Fitting a nanobody to trafficking protein particle complex subunit 2-like protein

This site, on an arthropod protein, poses a problem of mixed chemistry. Its largely helical surface sets aromatic and aliphatic side chains among acids and bases, so a binder must cover greasy patches without stranding charges.

Target sequence: MAACISIIAKNNSPLYIATADLDKEIELQYRVNASLDVVEEKCLQKQTPDSRDLYLGLLYATETYKIYGYVTNTKVKFIIIIDSSNTSFRENEVRTMFRNLHNLYSDAVCNPFYIPGEQLTSKNFDKNVRSIINGM

Starting nanobody sequence: QVKLQESGGGLVQPGGSLRLSCASSVPLFSLTVMGWYRQAPGKQRELVAGILRNGSTLYADSVKGRFTISRDDAKNTVFLQMNSLTTEDTAVYYCNAFLLDGADLYEYWGQGTQVTVSS

Structure prediction before any mutation:
């Protein structure tokens, strides 16, 4: 089970956040926002023509959390936070979570009534993201 | 060796104010994110306030409007101004820093300072 999934626009405005434990939401928002500097650093390092991998890997870790990043070609950032005590999550599983999240995001923004840059408030989108949090 | 040293804690009456300081030996240009956590007896440590590299701040709902985090880069110091204190604010307060070194992020903690709000 993931601790947090977040989607951040190119201009760093928040588009979406879901946390498994609402009592931890403020700390997880803090971790997401702190990670954006690391995302920018890694994006600058990946500006080669041969880089096609959207997955940034582990951005940083604390004693409690591991924070992973992924950036779309349109510079939308996905952040997934895993509890450090959760040894069942491996890199391949984190990559799968990001691919599933990217598919959900793409479906949501392909709606002709969605205004780019606005928050993702669809109930169905939230339900599907929370299924990713739960490992489904 | 990075050291974080908190000061400014103590005993204060409800409705009072305290200002916590955290002096850091982390080089200023490498310091990216600072925060204050607190831990009450028998409870888990929780984030109270954070300040990002760009100066943006975050606050726990329980302290929003009463607490203000700030930093003085010339003095390598972060502050927590605590106003309108209640007994629920009694805890050990810890300074926290994340040092960004290239793509690596390192976490550091201070030793803590006791804040007691009591009539």
């Amino acid at each position: 089970m993931a601790a947090c999934i977040s989607i951040i626009a190119k201009n760093n405005s928040p588009l979406y956040i879901a946390t498994a434990d609402l009592d931890k939401e403020i700390e997880l928002q803090y971790r997401v926002n702190a990670s954006l500097d690391v995302v920018e650093e890694k994006c600058l390092q990946k500006q080669t023509p041969d880089s096609r991998d959207l997955y940034l890997g582990l951005l940083y870790a604390t004693e409690t959390y591991k924070i992973y990043g992924y950036v779309t070609n349109t510079k939308v950032k996905f952040i997934i936070i895993i509890d450090s005590s959760n040894t069942s999550f491996r890199e391949n599983e984190v990559r799968t979570m990001f691919r599933n999240l990217h598919n959900l995001y793409s479906d949501a923004v392909c709606n002709p009534f969605y205004i780019p840059g606005e928050q993702l408030t669809s109930k169905n989108f939230d339900k599907n993201v929370r299924s990713i949090i739960n490992g489904m | 060796q990075v050291k974080l040293q908190e000061s400014g804690g103590g005993l204060v009456q409800p409705g009072g104010s305290l200002r916590l300081s955290c002096a850091s030996s982390v080089p200023l240009f490498s310091l990216t994110v600072m925060g204050w956590y607190r831990q009450a007896p028998g409870k888990q440590r929780e984030l109270v306030a954070g300040i990002l590299r760009n100066g943006s701040t975050l606050y726990a709902d329980s302290v929003k409007g009463r607490f203000t985090i700030s930093r003085d880069d010339a003095k390598n110091t972060v502050f927590l101004q605590m106003n309108s204190l209640t007994t629920e604010d009694t805890a050990v307060y810890y300074c926290n820093a994340f040092l960004l070194d290239g793509a690596d992020l390192y976490e550091y903690w201070g030793q803590g300072t006791q804040v007691t709000v009591s009539s």

Every structure here is modelled, and every effect on binding comes from computation rather than experiment. Numbering runs sequentially along each chain, with no antibody scheme. Edits are always in the binder, and each is made on the working design, the best so far.

1. Problem: Binder G35 (CDR1) and N96 (CDR3) both graze target Y30. Is the G35V, N96F design expected to keep, gain or lose binding? Solution: It is likely to lose binding. No reliable pose emerges, and the starting design stays. Added bulk may crowd the tyrosine, though neither edit is tested alone.

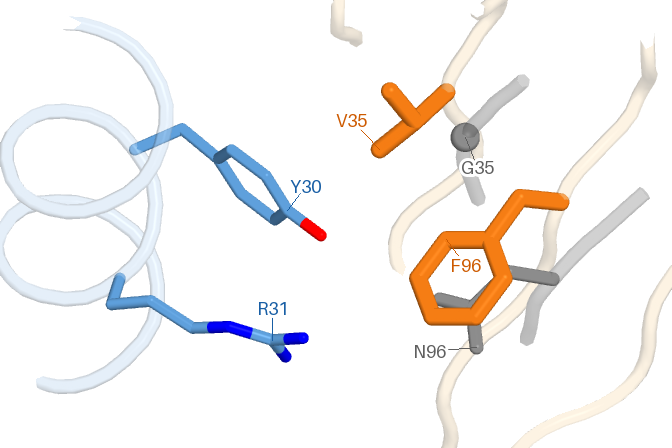
G35V and N96F near target Y30 and R31, with old side chains gray, new ones orange and target residues blue. Throughout, dashed lines are the polar contacts of just the one model drawn; a bond that most other predictions lack is treated as absent in the text.

2. Problem: G35 skims target Y30, while R53 (CDR2) packs against target D37 and forms a salt bridge with it. Does G35V with R53Y lose or gain affinity? Solution: It loses predicted affinity and is dropped. Its placement is uncertain. Tyrosine cannot replace the charge pairing, but the valine could also be responsible.

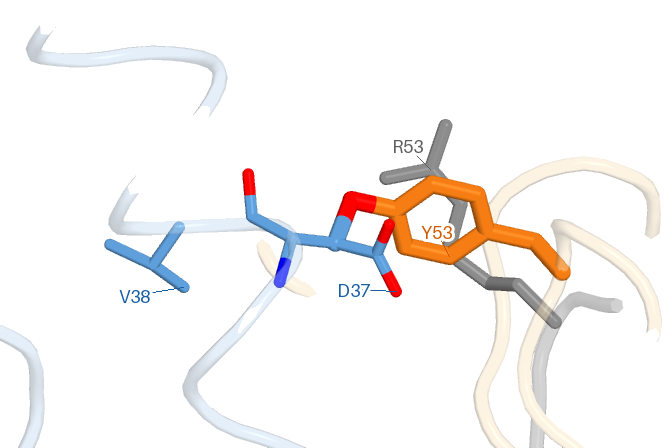
R53Y beside target D37 and V38.

3. Problem: L52 (CDR2) lies against target Y30, N33 and A34. Is L52A worth making? Solution: Probably, yes. A large gain in binding is predicted, and this becomes the working design. Alanine makes no lasting contact, but binder T32 now meets target D37 and binder V33 meets target N33. The backbone hydrogen bond to target Y30 passes from binder M34 to G35, and R53 loses its packing on D37. The smaller residue may let CDR1 settle differently against the helix.

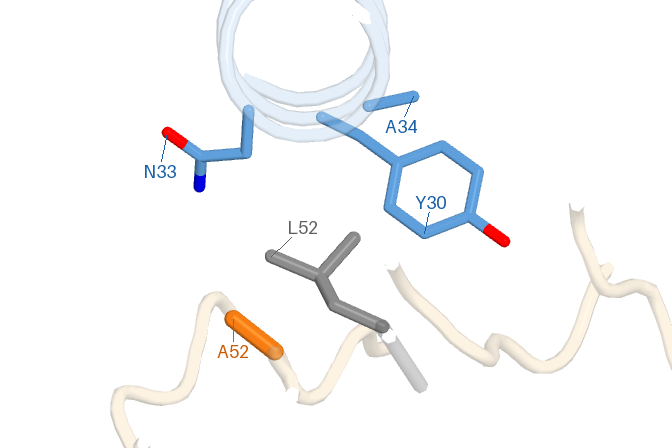
L52A with target Y30, N33 and A34.

4. Problem: G35 now hydrogen-bonds to target Y30 through its backbone. Does G35Q at least match the working design? Solution: No, its predicted binding falls far short, and glycine stays. The model finds no dependable pose. Together with the valine designs, this single edit suggests there is little room for a side chain here.

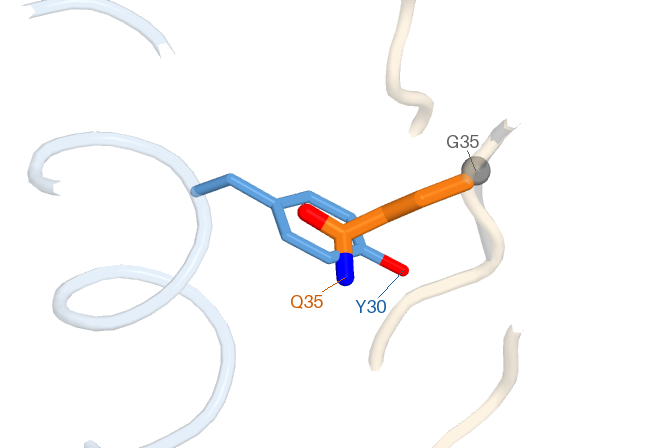
G35Q near target Y30, with the variant laid onto the earlier design's pose.

5. Problem: L58 packs against target Q29 and Y30. In CDR3, L100 rests on target D37 and V38, and G102 brushes target E41. What should L58M, L100K and G102N together do to binding? Solution: They are likely to leave it about the same, and are not kept. Methionine also reaches target I26, lysine adds a salt bridge to E41, and asparagine remains peripheral. Binder N96 gains a backbone hydrogen bond to Y30, but binder Y37 loses its bond to target R31, so gains and losses may cancel.

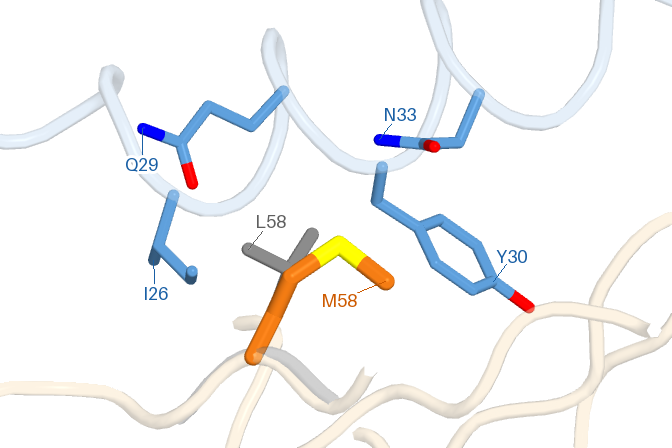
L58M among target I26, Q29, Y30 and N33.

6. Problem: T32 presses on target D37, and A52 has no stable partner. Does T32S with A52L lower or raise affinity? Solution: Predicted affinity rises, making this the working design. Serine hydrogen-bonds to D37, and the restored leucine packs against target N33. Only T32S now separates this design from the start, so leucine 52 is not harmful in itself. The smaller hydroxyl side chain probably fits better beside the carboxylate.

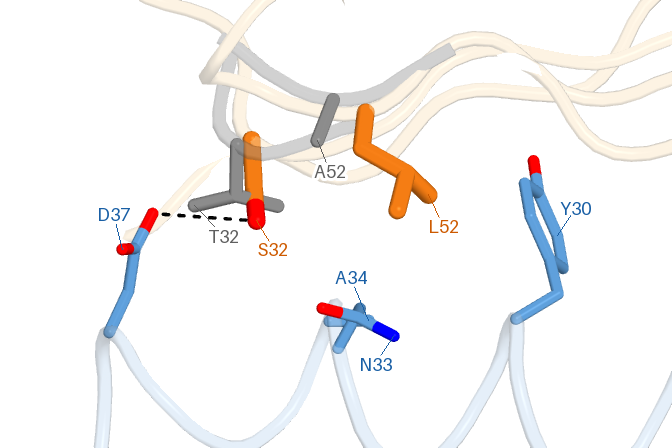
T32S and A52L with target Y30, N33, A34 and D37.

7. Problem: S32 hydrogen-bonds to target D37, while A103 (CDR3) lightly touches target V38, E41, K42, Q45 and L59. Are S32K and A103R worthwhile? Solution: Not for binding, as little change is expected, and neither is kept. Lysine only grazes D37, while arginine packs against E41 and Q45. Binder L52 gains contact with target Y30, and R53 with target N33, which may offset the lost serine bond.

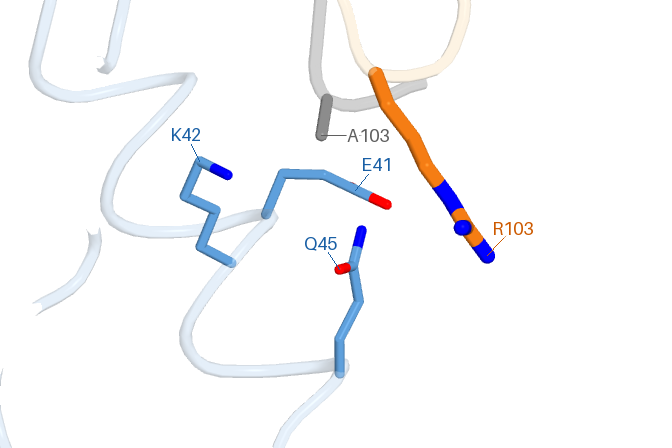
A103R beside target E41, K42 and Q45.

8. Problem: V33 packs against target Y30, N33 and A34, L52 touches target N33, and N96 both contacts and hydrogen-bonds to Y30. Is a design with V33I, L52I and N96A as good as the working design? Solution: No, it is predicted to bind far more weakly and is discarded. No trustworthy pose is found. Alanine cannot make a side-chain hydrogen bond, and the isoleucines may fit poorly, but these effects cannot be separated.

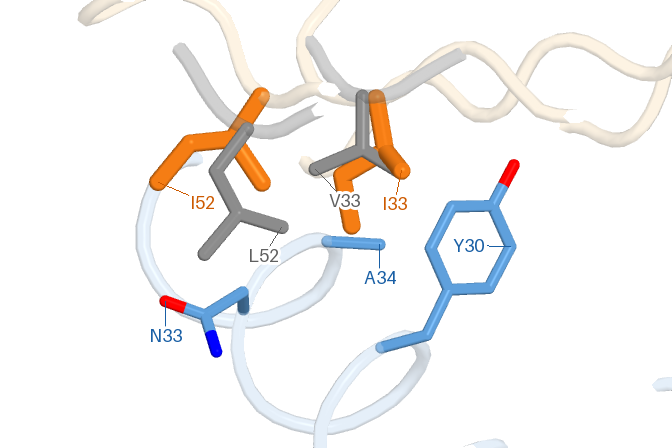
V33I and L52I near target Y30, N33 and A34, with the variant laid onto the earlier design's pose.

9. Problem: S32 bonds to target D37, and L58 covers target Q29 and Y30. Should S32T with L58F keep, gain or lose binding? Solution: It is likely to lose binding and is set aside. Threonine touches D37 without the hydrogen bond, and phenylalanine only skims target I26 and N33. Binder Y37 also loses its hydrogen bond and packing with target E27. Either edit could loosen the fit.

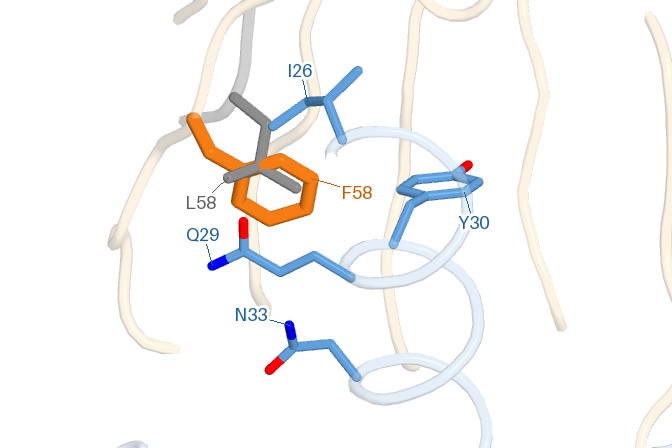
L58F with target I26, Q29, Y30 and N33.

10. Problem: S32 bonds to target D37, D101 (CDR3) has no steady partner, and A103 sits loosely near target E41, K42 and Q45. Which way does affinity move with S32T, D101E and A103P? Solution: It falls sharply in the prediction, so the working design stands. Threonine again lacks the hydrogen bond, and binder Y37 again lets go of target E27. Glutamate finds no partner, and proline only brushes Q45. Proline may also constrain CDR3 unfavorably.

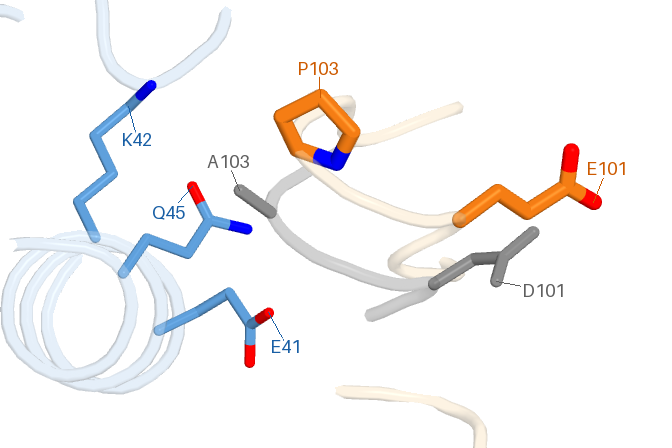
A103P and D101E with target E41, K42 and Q45.

11. Problem: V33 sits against target Y30, N33 and A34, R53 pairs with target D37, and L100 packs on D37 and target V38. Is it worth combining V33P, R53F and L100M? Solution: Probably not. Binding is predicted to fall steeply, and the edits are dropped. The pose is unresolved. Proline removes a backbone NH and phenylalanine removes a positive charge, either of which could matter.

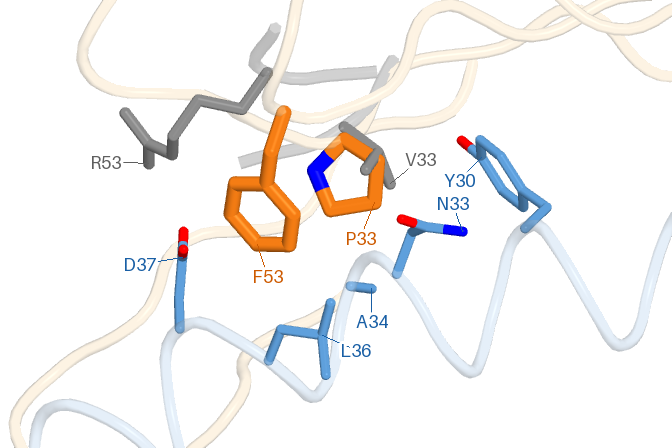
V33P and R53F near target Y30, N33, A34, L36 and D37, with the variant laid onto the earlier design's pose.

12. Problem: G50 (CDR2) just reaches target Y30, and R53 forms its salt bridge with target D37. Can G50V with R53N equal the working design? Solution: No, it falls well short in predicted binding and is not kept. The model cannot place it with confidence. Valine may crowd Y30, and neutral asparagine cannot form the salt bridge.

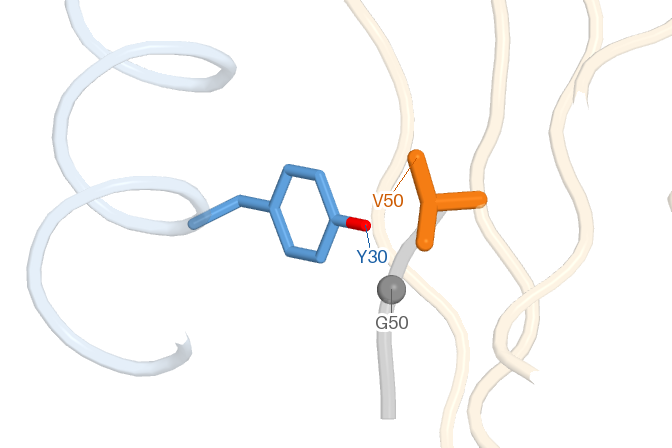
G50V beside target Y30.

13. Problem: D101 makes no consistent contact with the target. Is D101R expected to keep, gain or lose binding? Solution: It is likely to keep about the same binding, and aspartate stays. Arginine finds no partner either, which probably explains why reversing the charge matters so little.

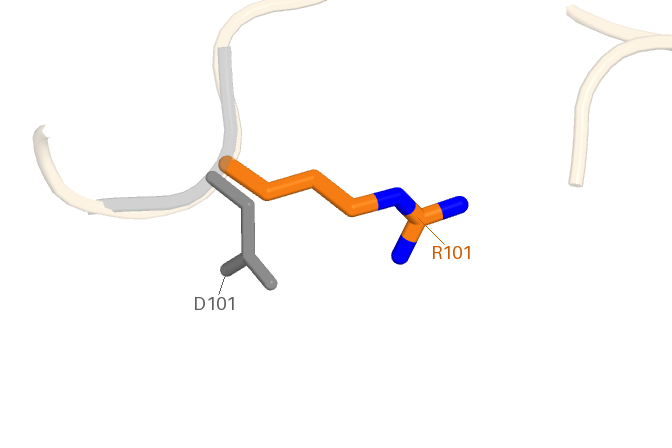
D101R, with no target residue close enough to draw.

14. Problem: S32 bonds to target D37, L100 packs on D37 and target V38, and L105 (CDR3) lies against target A34, V38 and Y60. Do S32E, L100I and L105F cost or add affinity? Solution: They cost a great deal of predicted affinity and are discarded. Glutamate puts a negative charge next to D37. Isoleucine loses contact with D37, phenylalanine loses V38, and binder F98 leaves Y60. Repulsion and poorer packing may both contribute.

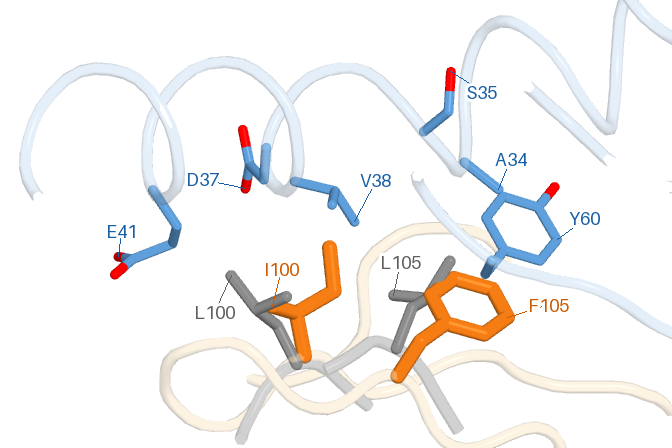
L105F and L100I with target A34, S35, D37, V38, E41 and Y60.

15. Problem: Binder L28 and L31 (CDR1) have no regular target contacts, and A103 only grazes the area around target E41 and K42. Are L28T, L31Y and A103I worth trying? Solution: Probably, yes. A gain in binding is predicted, and all three are kept. Isoleucine packs against E41 and K42, plausibly along their carbon chains, and binder S32 adds packing on target A34 and D37. The new threonine and tyrosine make no lasting contact, though an indirect effect on CDR1 is possible, so no single edit earns the credit.

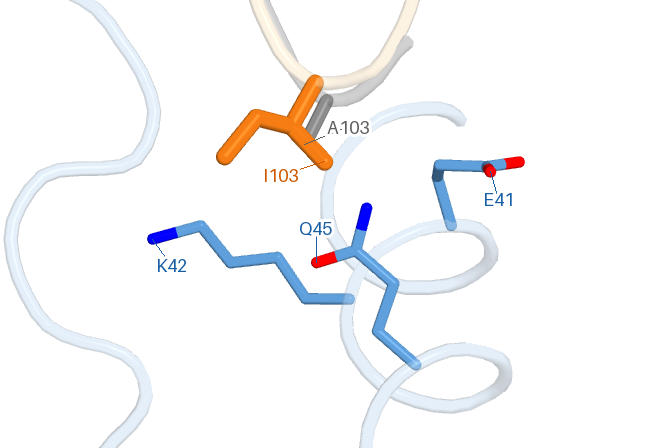
A103I beside target E41, K42 and Q45.

This last design is the best overall. It carries L28T, L31Y, T32S and A103I, has a confidently modelled interface, and is predicted to bind far better than the start.

Final sequence: QVKLQESGGGLVQPGGSLRLSCASSVPTFSYSVMGWYRQAPGKQRELVAGILRNGSTLYADSVKGRFTISRDDAKNTVFLQMNSLTTEDTAVYYCNAFLLDGIDLYEYWGQGTQVTVSS

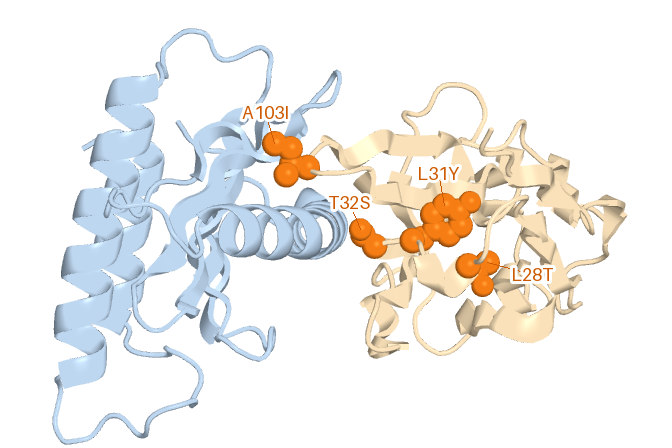
The final complex, with the target pale blue, the binder pale orange and side chains that differ from the start as orange spheres.

The predictions favor a binder that closely surrounds target Y30. Binder V33, L47, L58 and F98 supply nonpolar packing, while N96 and the backbone of G35 supply hydrogen bonds. At target D37, they favor a small hydroxyl at binder position 32 and a positive charge at 53, although arginine is never replaced alone.

Aliphatic L100, I103 and L105 cover the patch around target V38, E41, K42 and Y60. Binder Y37 hydrogen-bonds to target E27, and binder E107 pairs with target R31. Position 101 tolerates either charge.

The clearest thing to avoid is a bulky replacement for G35. With less certainty, because the edits come in groups, the predictions also disfavor bulk at binder position 50, threonine or glutamate at 32, proline at 33 or 103, and loss of R53 or N96.